Client: How does a binder cover a helical surface where oily side chains lie among charged ones, without stranding those charges away from water? My target is a hemerythrin-like domain-containing protein from Bacillota.

Target sequence: MYCYTHVNQFTCVFNELQLWTHISEDHPNFFKRVAKLSGINLPKPVIDNLTNIHMMFSKLHNDVMYLKRIVNSNPALYARNIANVRRLIDEFILHDKHALSFYPQLLRYGRGNAAWQELVKHIIDEQNFMLELFTNLRQQIR

Starting minibinder, 73 residues: QFEELLEKLFAKYGKRMGPSAKISFKVLDQLIKDGKTKEELIEFLEWLIAISDDYDPEVKEVAEEFVELLENQ

Predicted complex (target, then binder):
């Protein structure tokens, strides 16, 4: 259940951005660790793109935390920062679409490893949930 | 040996864990079947604990218990 469809509170948007950027930055490292432990040989270009996705979400997570601290310390800055909040959501959606365009390629590896296949599919499903979540939040924020 | 420990933990906690935690334990089950050493399993579990910190405290708790059981082997 998506409990935020009725709330346009600034605090709720930052909590979602903080949570989901953190989860999303960890997904590429989850893939790399499981592949290594499972003997699944990911080619260097695949590893490099996983690292790039990690860095994109990690940078976004830091940007979210920085803006959250500024607004929390001085709530009068909220109206002045709504455009920055919109930009952070737009960046999340962009990075999420990039990840979703790439992650299905991971299914080409580890074809005999059911746990790997299920892990990749689960993470894709989770990123799809996030895409819908932030698309809805973006529409709610003018 | 490790498979039995994991099954006991899954029976104890599995119904209370969400889909992300369940897939993590499915990965662990496969690693055990693949013959990974205690040290390799603990390394993965320690990482799982670190990323589950504030976001999935039940996964953190179960993973910590599994590390303790493995260290007592």
């Amino acid at each position: 259940m998506y409990c935020y469809t009725h709330v346009n509170q600034f605090t709720c948007v930052f909590n979602e951005l903080q949570l989901w950027t953190h989860i999303s930055e960890d997904h590429p490292n989850f893939f790399k660790r499981v592949a290594k432990l499972s003997g699944i040989n990911l080619p260097k270009p695949v590893i490099d793109n996983l690292t790039n996705i990690h860095m994109m979400f990690s940078k976004l997570h830091n940007d979210v935390m920085y803006l959250k601290r500024i607004v929390n310390s001085n709530p009068a800055l909220y109206a002045r920062n709504i455009a920055n909040v919109r930009r952070l959501i737009d960046e999340f959606i962009l990075h999420d679409k990039h990840a979703l365009s790439f992650y299905p390629q991971l299914l080409r590896y580890g074809r005999g490893n059911a746990a790997w296949q299920e892990l990749v599919k689960h993470i894709i499903d989770e990123q799809n949930f996030m895409l819908e979540l932030f698309t809805n939040l973006r529409q709610q924020i003018r | 040996q490790f498979e039995e420990l994991l099954e006991k933990l899954f029976a104890k906690y599995g119904k209370r864990m969400g889909p992300s935690a369940k897939i993590s334990f499915k990965v662990l089950d496969q690693l055990i079947k693949d013959g990974k050493t205690k040290e390799e399993l603990i390394e993965f579990l320690e990482w799982l604990i670190a990323i589950s910190d504030d976001y999935d405290p039940e996964v953190k708790e179960v993973a910590e218990e599994f590390v303790e059981l493995l260290e007592n082997q």

Consultant: It needs nonpolar groups for the oily parts and polar partners for the charges. This binder mainly uses its second and third helices, which lie across target residues including Phe30, Arg33, Val34, Leu37 and Glu118. The structures here are modeled, so every effect on binding is a prediction, not a measurement.

Client: Taking that design as the incumbent, does changing its lysine 26 to valine make a stronger binder?

Consultant: No, it is predicted to be weaker. Lys26, on the second helix, lies against target Glu118 and forms a salt bridge with it. Valine has no charge to offer and only grazes target His122. The binder also shifts, and its Ser20 loses a hydrogen bond to that histidine.

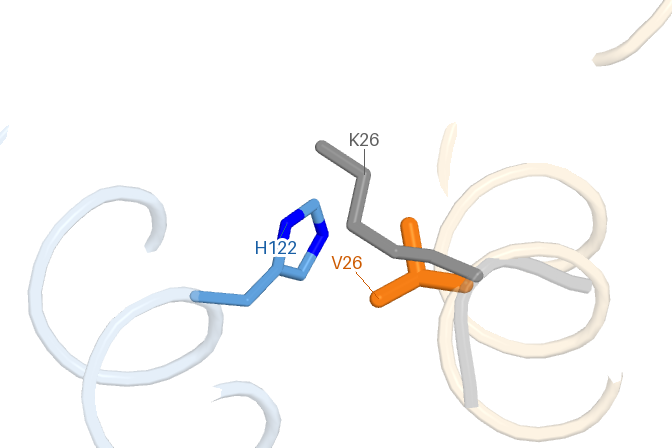
Lysine 26 to valine near target His122, overlaid in the new pose, with the old side chain gray, the new one orange and target residues blue. Only one of the repeated predictions is pictured each time, with dashes for its possible hydrogen bonds; the text counts only contacts that most of the models share.

Client: Is tryptophan 47 to lysine an improvement or a regression?

Consultant: A large predicted regression. Trp47, on the third helix, covers target Asn29, Phe30 and Arg33. With lysine, the binder cannot be placed reliably. Plausibly, a thin, positive chain is a poor substitute for a broad ring beside a phenylalanine and an arginine.

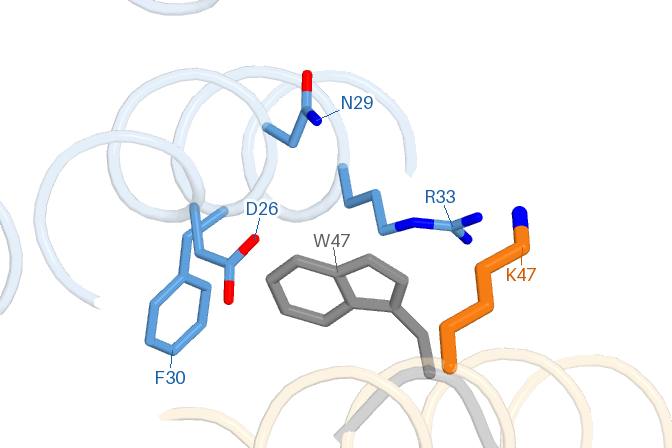
Tryptophan 47 to lysine, laid onto the earlier pose, with target Asp26, Asn29, Phe30 and Arg33.

Client: After leucine 31 to methionine, does the binder attach better?

Consultant: No, it is expected to attach less well. Leu31, on the second helix, rests against target Leu37, whereas methionine finds no lasting contact. Binder Ser20, Phe44 and Ile51 also lose contacts. Branched leucine may hold this spot better than a more flexible chain.

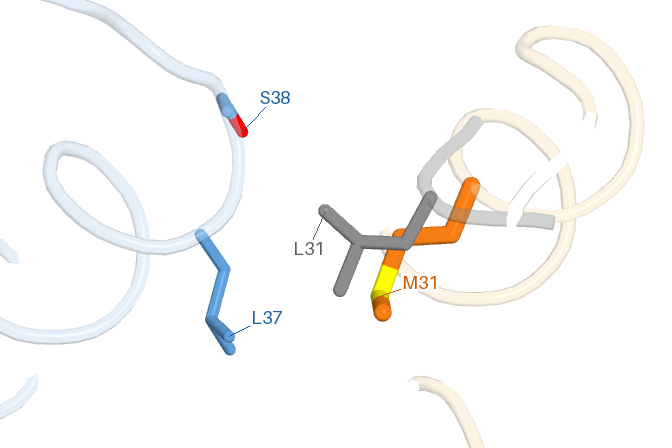
Leucine 31 to methionine, with target Leu37 and Ser38.

Client: What's the likely effect of glutamine 30 to phenylalanine?

Consultant: A predicted loss in binding. Gln30, on the second helix, meets target Ala115, and the ring reaches both that residue and Glu118. Contacts rearrange elsewhere: binder Pro19 gains packing, but Ser20 loses its hydrogen bond and Leu31 leaves target Leu37. The added bulk may change how the helix sits.

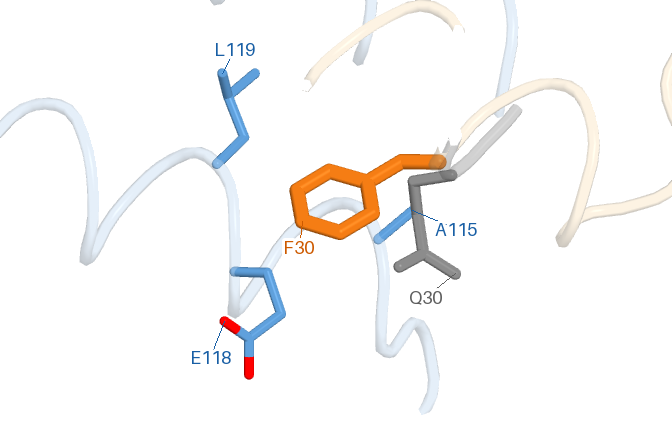
Glutamine 30 to phenylalanine, overlaid in the new pose, with target Ala115, Glu118 and Leu119.

Client: Is the valine 27 to tyrosine variant worth synthesizing for tighter binding?

Consultant: No, its predicted binding is far worse. Val27, on the second helix, nestles against target Val34. The tyrosine variant has no dependable bound arrangement, which suggests that the space is too tight for a large ring.

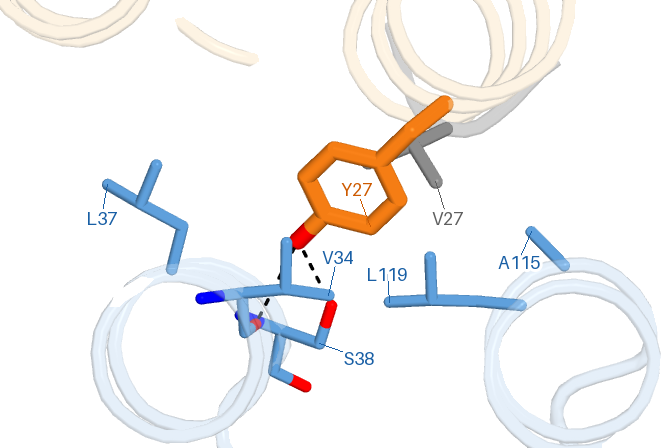
Valine 27 to tyrosine, with target Val34, Leu37, Ser38, Ala115 and Leu119.

Client: Does lysine 36 to glutamate give a stronger binder?

Consultant: No, a weaker one in the models. From a loop, Lys36 hydrogen-bonds to the backbone of target Leu37, while glutamate merely brushes that residue. Lysine can donate a hydrogen bond to a backbone carbonyl and charged glutamate cannot, which probably accounts for the loss.

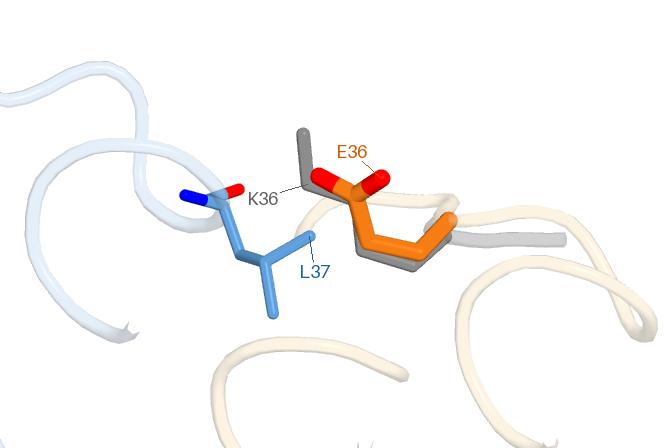
Lysine 36 to glutamate, with target Leu37.

Client: Does glutamate 40 to phenylalanine improve on the incumbent or fall behind it?

Consultant: It falls far behind in predicted binding. Glu40, on the third helix, only skims target Leu37, yet the replacement leaves the binder's placement uncertain. So faint an original contact doesn't explain so large a loss.

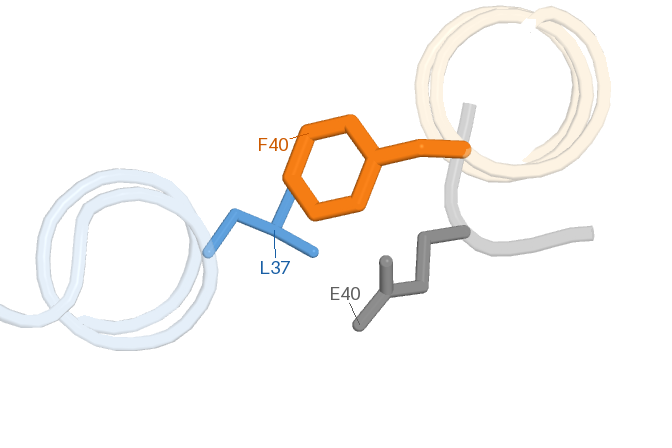
Glutamate 40 to phenylalanine, with target Leu37.

Client: With glutamate 43 to phenylalanine, does the binder attach better than before?

Consultant: No, it is modeled as attaching less well. Glu43, on the third helix, hardly reaches target Arg33. The ring does lie against that arginine, and binder Ser20 and Val27 gain contacts too. My inference is that those gains fail to repay the loss of a negative charge near a positive one.

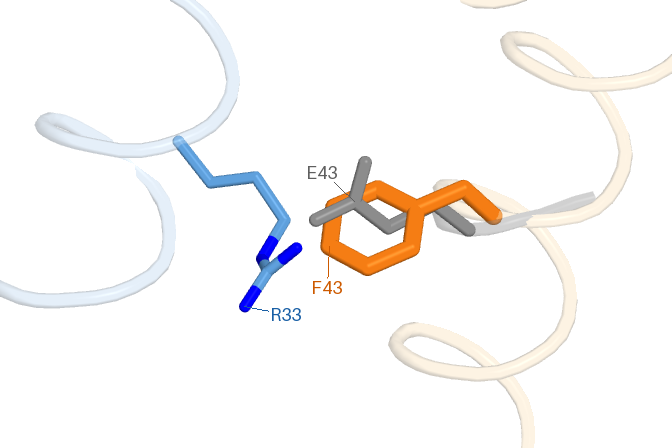
Glutamate 43 to phenylalanine, with target Arg33.

Client: What should I expect from isoleucine 42 to threonine?

Consultant: No real change in predicted binding. Neither side chain at this third-helix position keeps contact with the target. Binder Val27 gains packing against target Leu119, while binder Ile51 loses it against target Asp26. The starting design remains the incumbent.

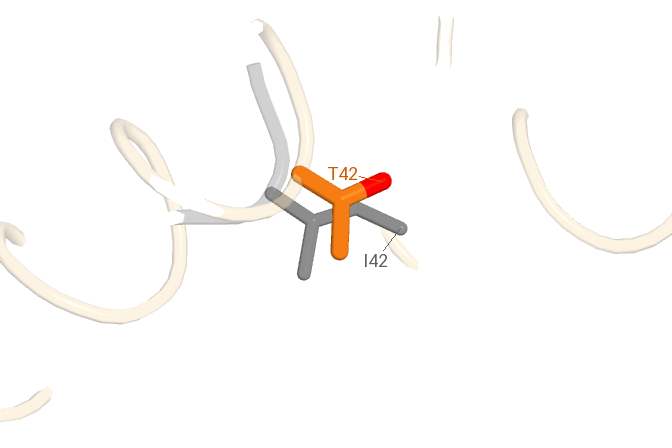
Isoleucine 42 to threonine, with no target residue close enough to draw.

Client: Would glutamine 30 to histidine be worth making?

Consultant: No, it is expected to bind worse. Histidine keeps glutamine's contact with target Ala115 and adds Ala114, and binder Tyr55 picks up target Gln18. However, binder Phe44 loses target Val34, and binder Ser20 again loses its bond to target His122. Both rings tried here seem to gain local contact at a cost elsewhere.

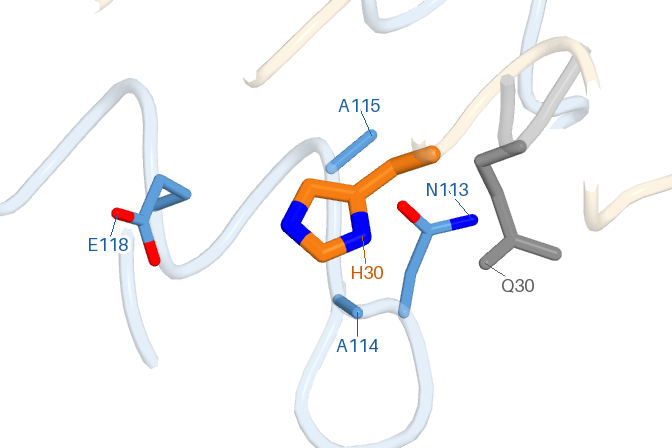
Glutamine 30 to histidine, with target Asn113, Ala114, Ala115 and Glu118.

Client: Is the phenylalanine 44 to valine variant a stronger binder?

Consultant: No, it is predicted to be weaker. Phe44, on the third helix, spans target Phe30, Val34 and Leu37, while valine only grazes Phe30 and Leu37. Binder Ser20, Val27 and Glu40 gain contacts, but apparently not enough to offset the poorer coverage of this oily patch.

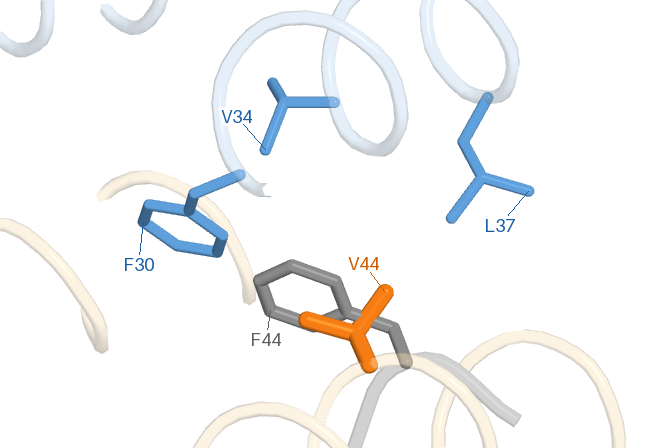
Phenylalanine 44 to valine, with target Phe30, Val34 and Leu37.

Client: Is isoleucine 23 to valine an improvement or a regression?

Consultant: A predicted improvement, and this variant becomes the incumbent. Though a carbon smaller, valine keeps this second-helix position's contacts with target Glu118, Leu119 and His122. Binder Leu48 now also meets target Phe30, so the trim may let the helices settle more snugly.

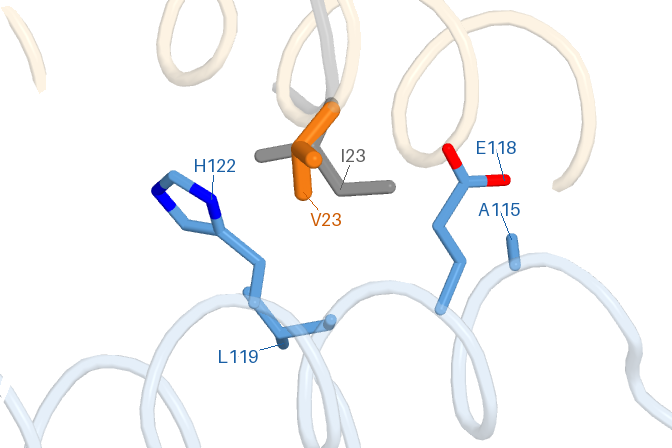
Isoleucine 23 to valine, with target Ala115, Glu118, Leu119 and His122.

Client: On that background, does lysine 26 to valine help the binder attach?

Consultant: No, it is again predicted to attach less well. This time valine lies against target Ala115 and Glu118, but the salt bridge is still gone. Together, the two rounds at this position suggest that the charge pair matters.

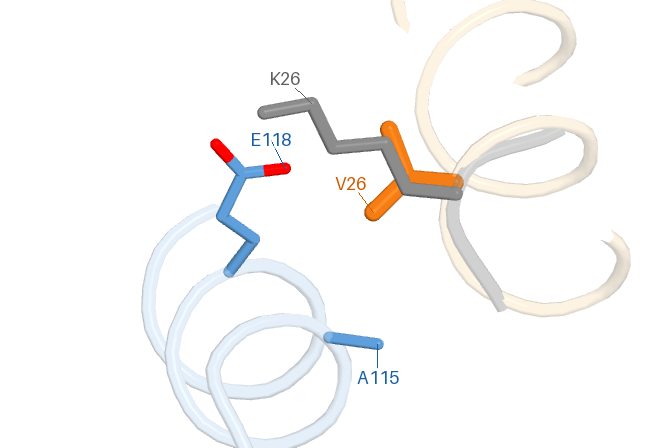
Lysine 26 to valine, with target Ala115 and Glu118.

Client: What's the likely effect of serine 52 to valine?

Consultant: A large predicted gain, so Val52 joins Val23 in the incumbent. Ser52, on the third helix, has no lasting target contact, and valine only brushes target Phe30. Around it, binder Glu43 forms a salt bridge with target Arg33, binder Phe44 trades target Phe30 for Arg33, and binder Ile51 gains target Phe30. Ile51 gives up a backbone hydrogen bond to target His22, and binder Tyr55 leaves target Leu19. The nonpolar replacement may work indirectly, by adjusting how the helix sits.

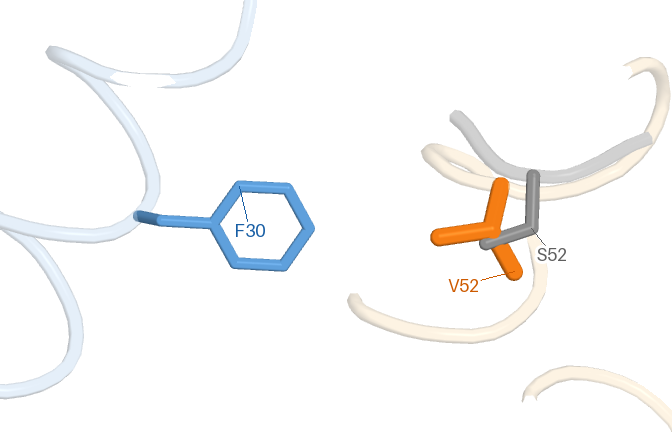
Serine 52 to valine, with target Phe30.

Client: Is leucine 5 to isoleucine worth synthesizing?

Consultant: No, its computed binding is far worse than the incumbent's. Neither residue at this first-helix position holds a target contact, so the contacts don't explain it. Branching nearer the backbone might disturb the binder's own fold.

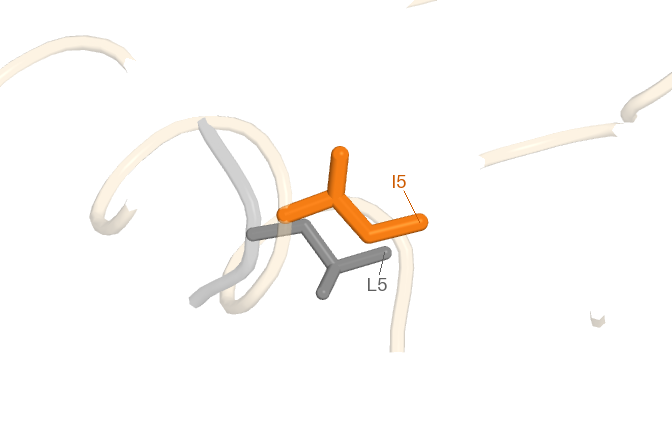
Leucine 5 to isoleucine, with no target residue close enough to draw.

Client: Does glutamate 43 to aspartate make a stronger binder?

Consultant: No, it is predicted to bind about as well, and the incumbent keeps Glu43. Both acids form the salt bridge with target Arg33, suggesting that charge counts for more than length here.

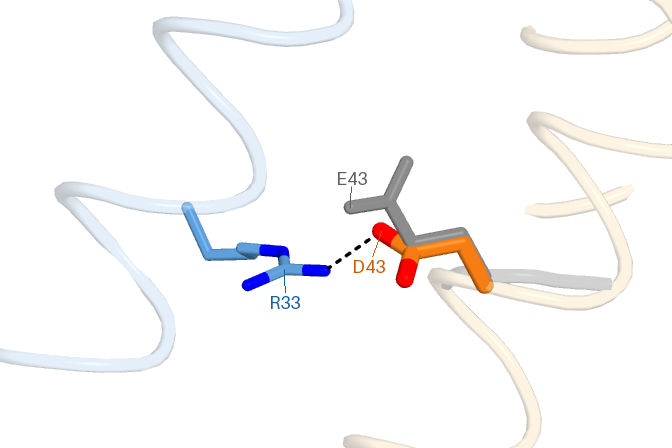
Glutamate 43 to aspartate, with target Arg33.

Client: Which design comes out best overall?

Consultant: The one combining isoleucine 23 to valine and serine 52 to valine. Its predicted binding is far better than the starting design's, and its interface is modeled with confidence.

Final sequence: QFEELLEKLFAKYGKRMGPSAKVSFKVLDQLIKDGKTKEELIEFLEWLIAIVDDYDPEVKEVAEEFVELLENQ

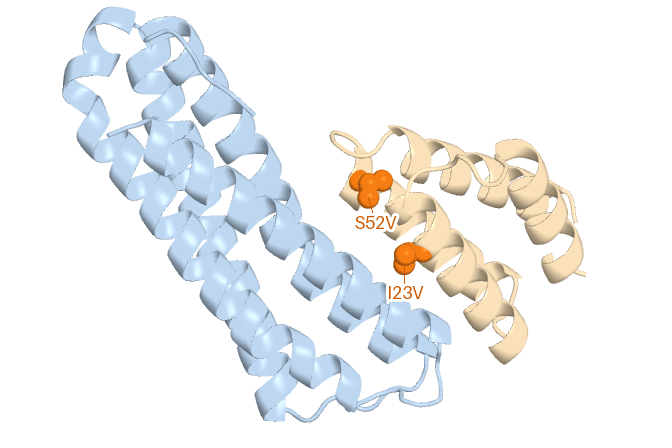
The final complex, with the target pale blue, the binder pale orange and its changed side chains, Val23 and Val52, as orange spheres.

Client: What does this target want from a binder?

Consultant: The predictions favor broad aromatic side chains at binder positions 44 and 47, covering the target's Phe30, Arg33, Val34 and Leu37. Around them, they favor compact aliphatic ones: valine at 23, 27 and 52, and leucine at 31.

They also favor partners for the target's polar groups. Binder Lys26 pairs with target Glu118, an acid at 43 with target Arg33, and binder Lys36 with the backbone of target Leu37. In the best design, binder Ser20 also hydrogen-bonds to target His122 and Glu126.

They argue against rings at binder positions 27, 30, 40 and 43, against giving up the aromatics at 44 and 47, and against removing those polar partners. They favor keeping binder Leu5 too, since even a conservative replacement away from the interface can carry a large predicted cost.